# Mutating a nanobody against translation initiation factor 2 subunit beta

The target was the beta subunit of translation initiation factor 2, or possibly one domain of it, from an archaeon of the DPANN group. The site combined a helical face, bearing both charged and nonpolar side chains, with neighbouring loops.

Target sequence: MDEYEKFLKRAQDKLPKDRLNKDRFVMPKLSSFIEGNKTVIKNIDDIAKTIRRDANHLIKFMAAELASQGVRSGMIITFIGKFPNSLANKKLEKYVVMFVLCPTCKKPDTTIIKIGRISFIKCEACGAKNPIV

Starting nanobody: QVQLAETGGGLVQPGGARTLSCAASESIFKNSILGWYRQAPGKPRELVAEIFTDGFIRYGDSLKGRFTISRDNAANTVNLQMNNLAPEDTALYYCNAFKYEGGGFETYWGQGTQVTVSS

Residues are numbered sequentially along each chain, not by an antibody scheme. All structures and effects on binding were computed, not measured. Each variant was made from, and compared with, the best design so far, called the parent.

## Phe105Leu

Phe105Leu was predicted to weaken binding greatly, and the variant could not be placed reliably on the target. In the parent, this CDR3 ring lay against target Phe25, Met27, Leu92, Glu93 and Val96. The smaller leucine probably could not fill the same space.

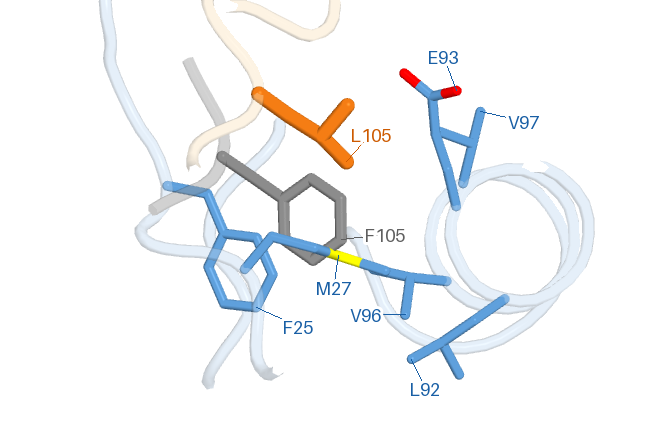
Phe105Leu near target Phe25, Met27 and Val96, with the old side chain gray, the new one orange and target residues blue. In every panel, a dashed line is a polar contact in that particular model; the text goes by what most predictions agree on, which may be fewer bonds.

## Glu101Tyr + Glu106Arg

With Glu101Tyr + Glu106Arg, the nanobody was far less likely to bind, by the model, and had no dependable pose. In CDR3, the Glu101 backbone had hydrogen-bonded to target Arg24, while Glu106 formed salt bridges with target Lys22 and Arg24. Arginine may have turned attraction into repulsion, although neither mutation was tested alone.

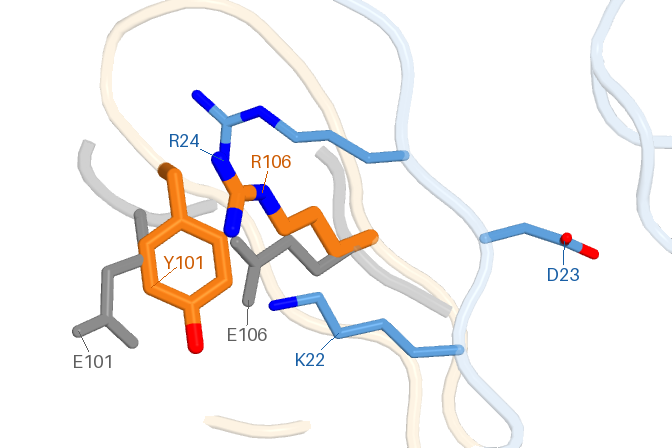
Glu101Tyr + Glu106Arg laid onto the parent's pose, beside target Lys22, Asp23 and Arg24.

## Asp54Glu

The Asp54Glu variant was expected to be a much weaker binder, with its position unresolved. Asp54, in CDR2, had formed salt bridges with target Lys91 and Lys94 while lying close to target Glu65. Glutamate kept the charge but added a methylene group, suggesting that reach mattered among these mixed charges.

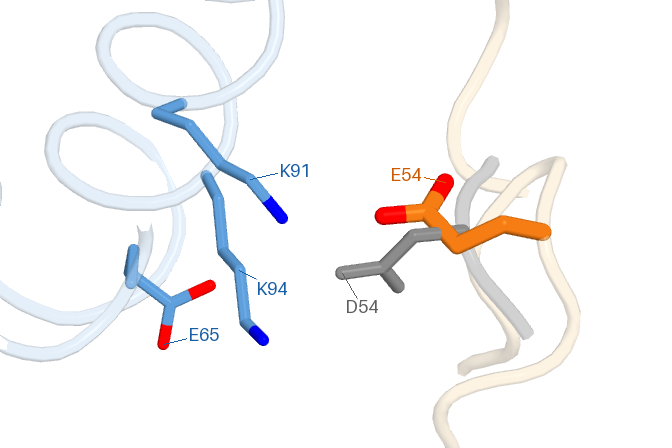
Asp54Glu laid onto the parent's pose, among target Glu65, Lys91 and Lys94.

## Phe52Ile + Gly104Asn

Phe52Ile + Gly104Asn was predicted to bind far worse, and no trustworthy complex emerged. Phe52, in CDR2, had covered target Lys94, Val97 and Met98, whereas Gly104, in CDR3, only brushed target residues 24 to 27. Either lost aromatic surface or lost loop flexibility could have been responsible.

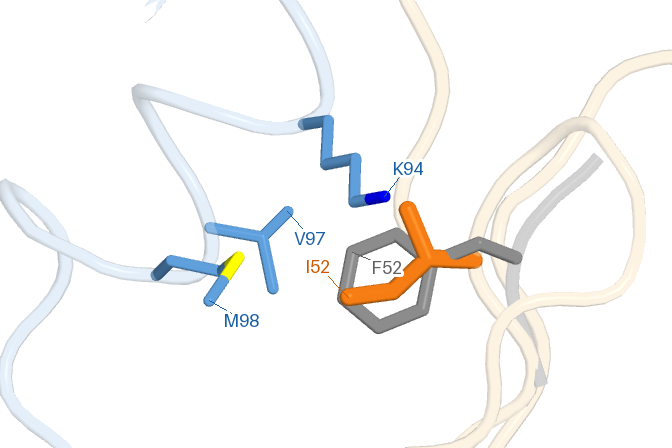
Phe52Ile laid onto the parent's pose, facing target Lys94, Val97 and Met98.

## Glu50Phe + Phe56Gln + Gly104Glu

Together, Glu50Phe + Phe56Gln + Gly104Glu were predicted to weaken binding. The pose shifted, and CDR2 position 50 lost its salt bridge to target Lys106. Gln56 hydrogen-bonded to target Lys94 but gave up the ring's contact with target Met98, while Glu104 paired with target Lys22. The new polar contacts apparently did not repay the losses.

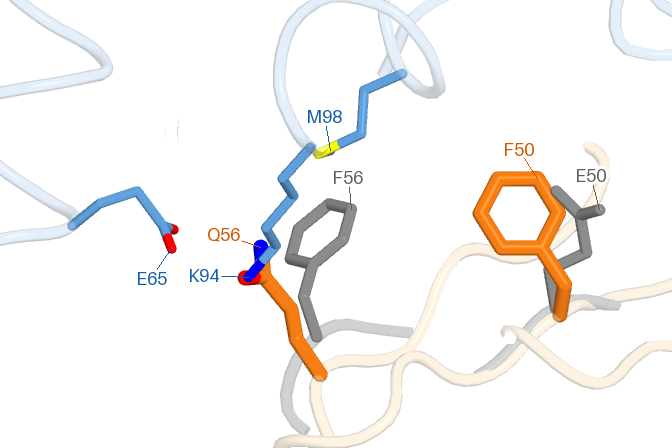
Phe56Gln and Glu50Phe with target Glu65, Lys94 and Met98, the parent laid onto the new pose.

## Asp54Tyr

Asp54Tyr made binding much less likely, by the model, and left the pose uncertain. A bulky, neutral ring could not reproduce the salt bridges to target Lys91 and Lys94. Taken with Asp54Glu, this pointed to a preference for a short acid.

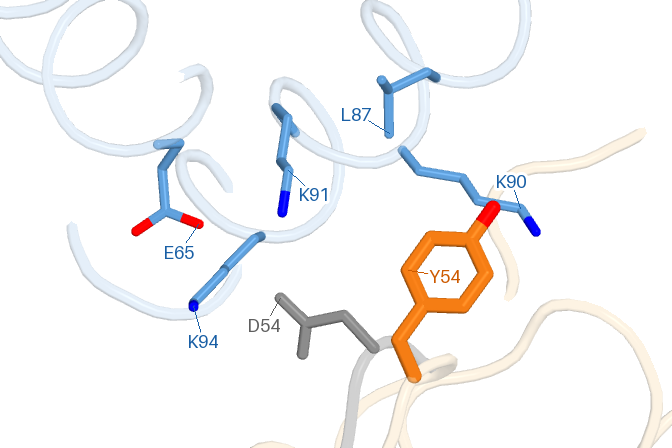
Asp54Tyr laid onto the parent's pose, near target Glu65, Lys91 and Lys94.

## Thr107Asp

Thr107Asp was predicted to strengthen binding, and the variant became the parent. This CDR3 position lost its backbone hydrogen bond to target Asp23, and the aspartate only grazed target Lys106. In the shifted pose, binder Arg58 met target Pro103 and hydrogen-bonded to the target Met98 backbone, and binder Asp61 reached target Pro131. Binder Glu50 lost its salt bridge. The benefit may have come from this repositioning more than from any direct contact.

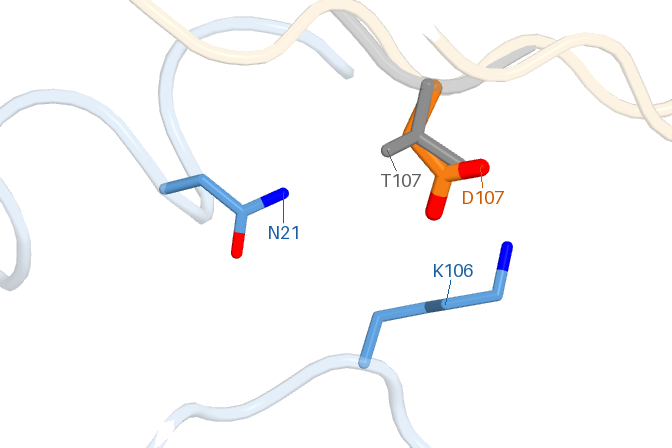
Thr107Asp with target Asn21 and Lys106, the parent laid onto the new pose.

## Asn31Phe + Phe56Glu

Asn31Phe + Phe56Glu was expected to give a much weaker binder, and no pose could be assigned with confidence. Asn31, in CDR1, had scarcely reached target Lys90, but Phe56 had rested on target Lys94 and Met98. A carboxylate would suit that methionine poorly, though the added ring at position 31 may also have contributed.

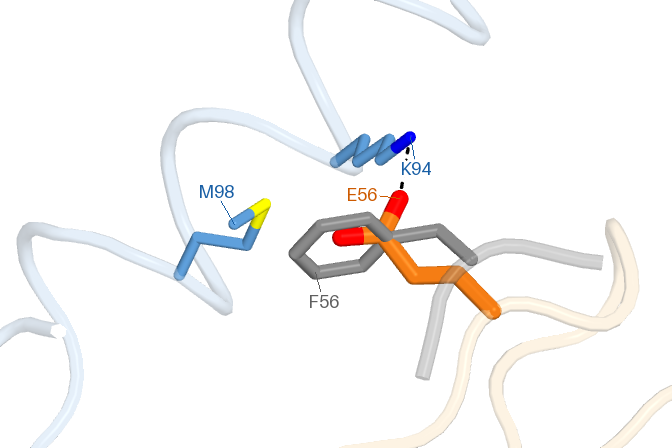
Phe56Glu beside target Lys94 and Met98.

## Phe105Leu, revisited

In the Asp107 parent, Phe105Leu was predicted to bind worse. The ring had now been touching target Phe25, Met27 and Leu101, whereas leucine merely skimmed target Lys106. Binder Tyr100 reached target Phe25 as the pose moved, but this seemingly did not replace the lost nonpolar contact.

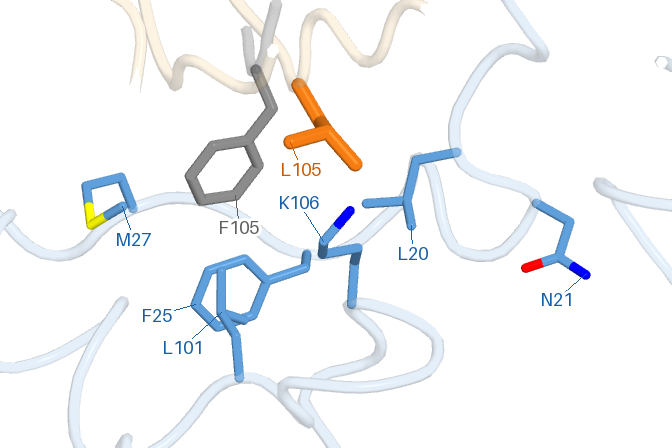
Phe105Leu with target Phe25, Met27, Leu101 and Lys106.

## Tyr100Phe + Phe105Leu + Asp107Asn

The Tyr100Phe + Phe105Leu + Asp107Asn variant was less likely to bind, by the model. In CDR3, Phe100 lost tyrosine's hydrogen bond to the target Met27 backbone but reached target Val96 and Val97. Leu105 retained only target Phe25, and the uncharged Asn107 made glancing contacts. The pose shifted and binder Asn96 lost its hydrogen bond to target Lys106, but no single cause could be separated out.

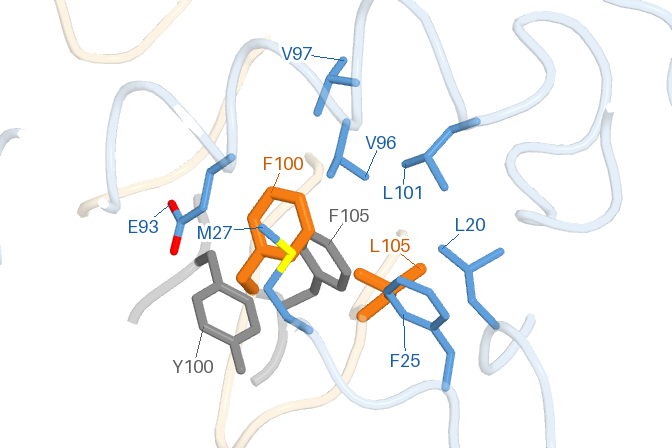
Phe105Leu and Tyr100Phe with target Phe25, Met27, Val96 and Val97.

## Tyr100Ser

Tyr100Ser was predicted to weaken binding sharply. Tyrosine had lain against target Met27 and Glu93 and hydrogen-bonded to the backbone of the former. In an altered pose, serine offered just a hydrogen bond to target Glu93, so a small hydroxyl side chain seemed a poor substitute for the ring.

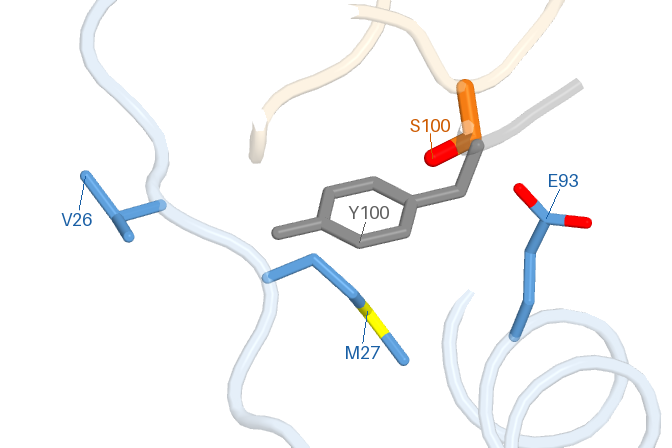
Tyr100Ser beside target Val26, Met27 and Glu93.

## Leu34Met + Tyr100Phe + Phe105Leu

Leu34Met + Tyr100Phe + Phe105Leu was expected to be a stronger binder, and all three mutations were carried forward. As the pose shifted, Phe100 spread across target Phe25, Met27, Glu93, Val97 and Leu101, while Leu105 withdrew to light contact. Binder Gly103 gained a backbone hydrogen bond to target Met27. Position 34, in CDR1, had no steady target contact before or after.

Phe100 may have taken over the surface that Phe105 vacated. However, the same pair had fared worse alongside Asp107Asn, so keeping Asp107, adding Met34, or both apparently mattered.

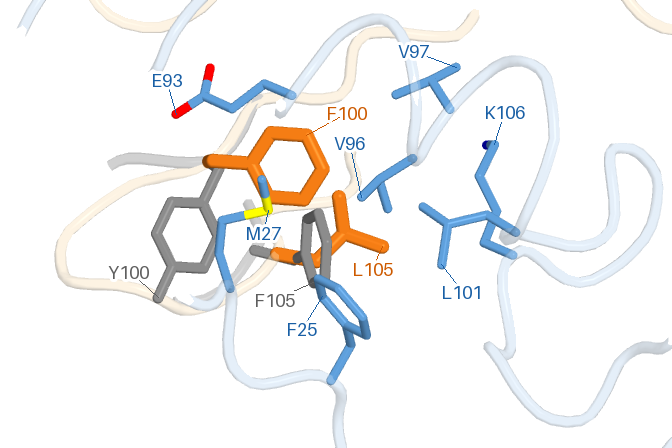
Tyr100Phe and Phe105Leu with target Phe25, Met27, Glu93, Val97 and Leu101.

## Ile33Phe + Gly103Ser

Ile33Phe + Gly103Ser was predicted to bind better and became the next parent. Both positions kept their partners: Phe33, in CDR1, lay on target Val97, and Ser103, in CDR3, held the backbone hydrogen bond to target Met27. Binder Tyr37 gained contact with target Thr104, though binder Phe100 left target Leu101. A larger ring or a stiffer loop might have helped, but the contacts did not settle which.

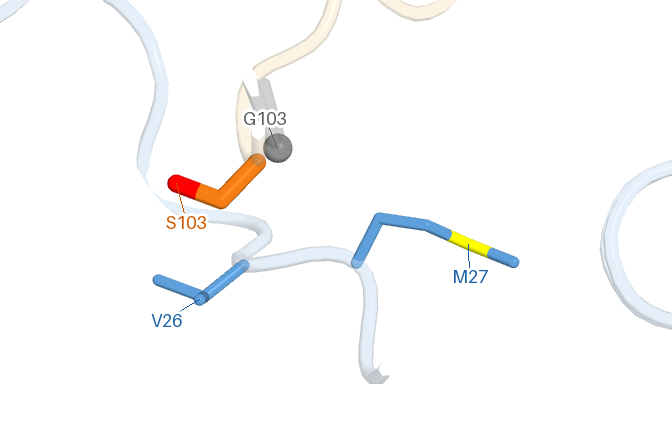
Gly103Ser beside target Val26 and Met27.

## Asp54Ser + Phe56Tyr

By the model, Asp54Ser + Phe56Tyr was far less likely to bind. Tyr56 preserved the ring's contacts with target Lys94 and Met98, but Ser54 lost the salt bridge to that lysine and hardly reached it. The missing charge was the likelier cause, although the added hydroxyl at position 56 was not tested separately.

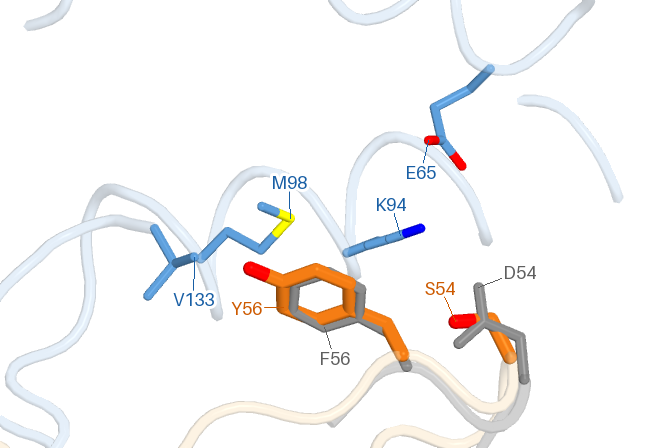
Phe56Tyr + Asp54Ser with target Glu65, Lys94 and Met98.

## Asn96Gly + Phe98Met + Leu105Asp

Asn96Gly + Phe98Met + Leu105Asp was predicted to bind much worse, with no credible pose. These CDR3 mutations removed the Asn96 hydrogen bond to target Lys106, replaced a ring touching target Val97 and Lys106, and put a charge near target Leu101. Any of them could have been costly.

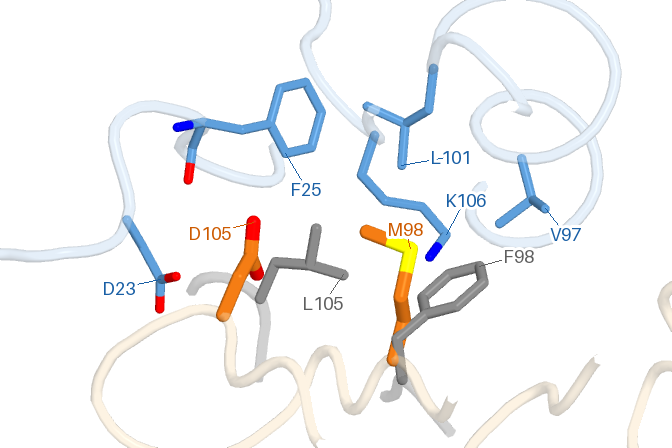
Leu105Asp and Phe98Met laid onto the parent's pose, near target Val97, Leu101 and Lys106.

## Phe52Ile + Leu105Tyr

The Phe52Ile + Leu105Tyr variant was expected to be a far weaker binder. Tyr105 reached target Phe25, and Ile52 still touched target Val97 and Met98. As the pose moved, however, binder positions 52, 54 and 56 all stopped resting against target Lys94. This suggested that Phe52 helped seat CDR2, although Phe52Ile was never tested alone.

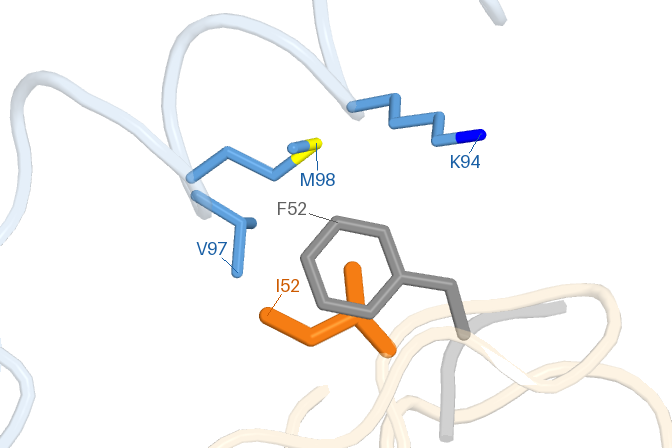
Phe52Ile facing target Lys94, Val97 and Met98.

## The best design

The best design carried Ile33Phe + Leu34Met + Tyr100Phe + Gly103Ser + Phe105Leu + Thr107Asp. It was predicted to bind far better than the starting nanobody, and its interface was modelled with confidence. By this stage, binder Asp107 formed a salt bridge with target Lys106.

Final nanobody: QVQLAETGGGLVQPGGARTLSCAASESIFKNSFMGWYRQAPGKPRELVAEIFTDGFIRYGDSLKGRFTISRDNAANTVNLQMNNLAPEDTALYYCNAFKFEGSGLEDYWGQGTQVTVSS

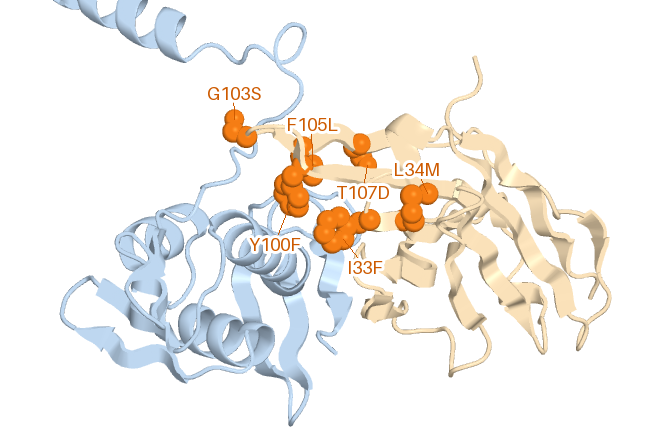
The final complex, with the target pale blue, the binder pale orange and the mutated side chains as orange spheres.

## What this target wants from a binder

The predictions favored aromatic cover over the helical face: binder Phe33, Phe52 and Phe98 around target Val97, Phe52 and Phe56 on target Lys94 and Met98, and Phe100 spanning target Met27, Glu93, Val96 and Val97. Polar contacts framed this patch. Binder Asp54 paired with target Lys94, Asn96 and Asp107 held target Lys106, and Arg58 and Ser103 hydrogen-bonded to the target backbone at Val97 and Met27, respectively.

The predictions argued against lengthening or neutralizing Asp54 and against a small polar residue at position 100. Less certainly, since the evidence came from combined mutations, they disfavored removing the rings at 52, 56 and 98 or reversing the charge of binder Glu106. Position 105 depended on its surroundings: leucine was unfavorable alone and was retained only in the company of Met34, Phe100 and Asp107.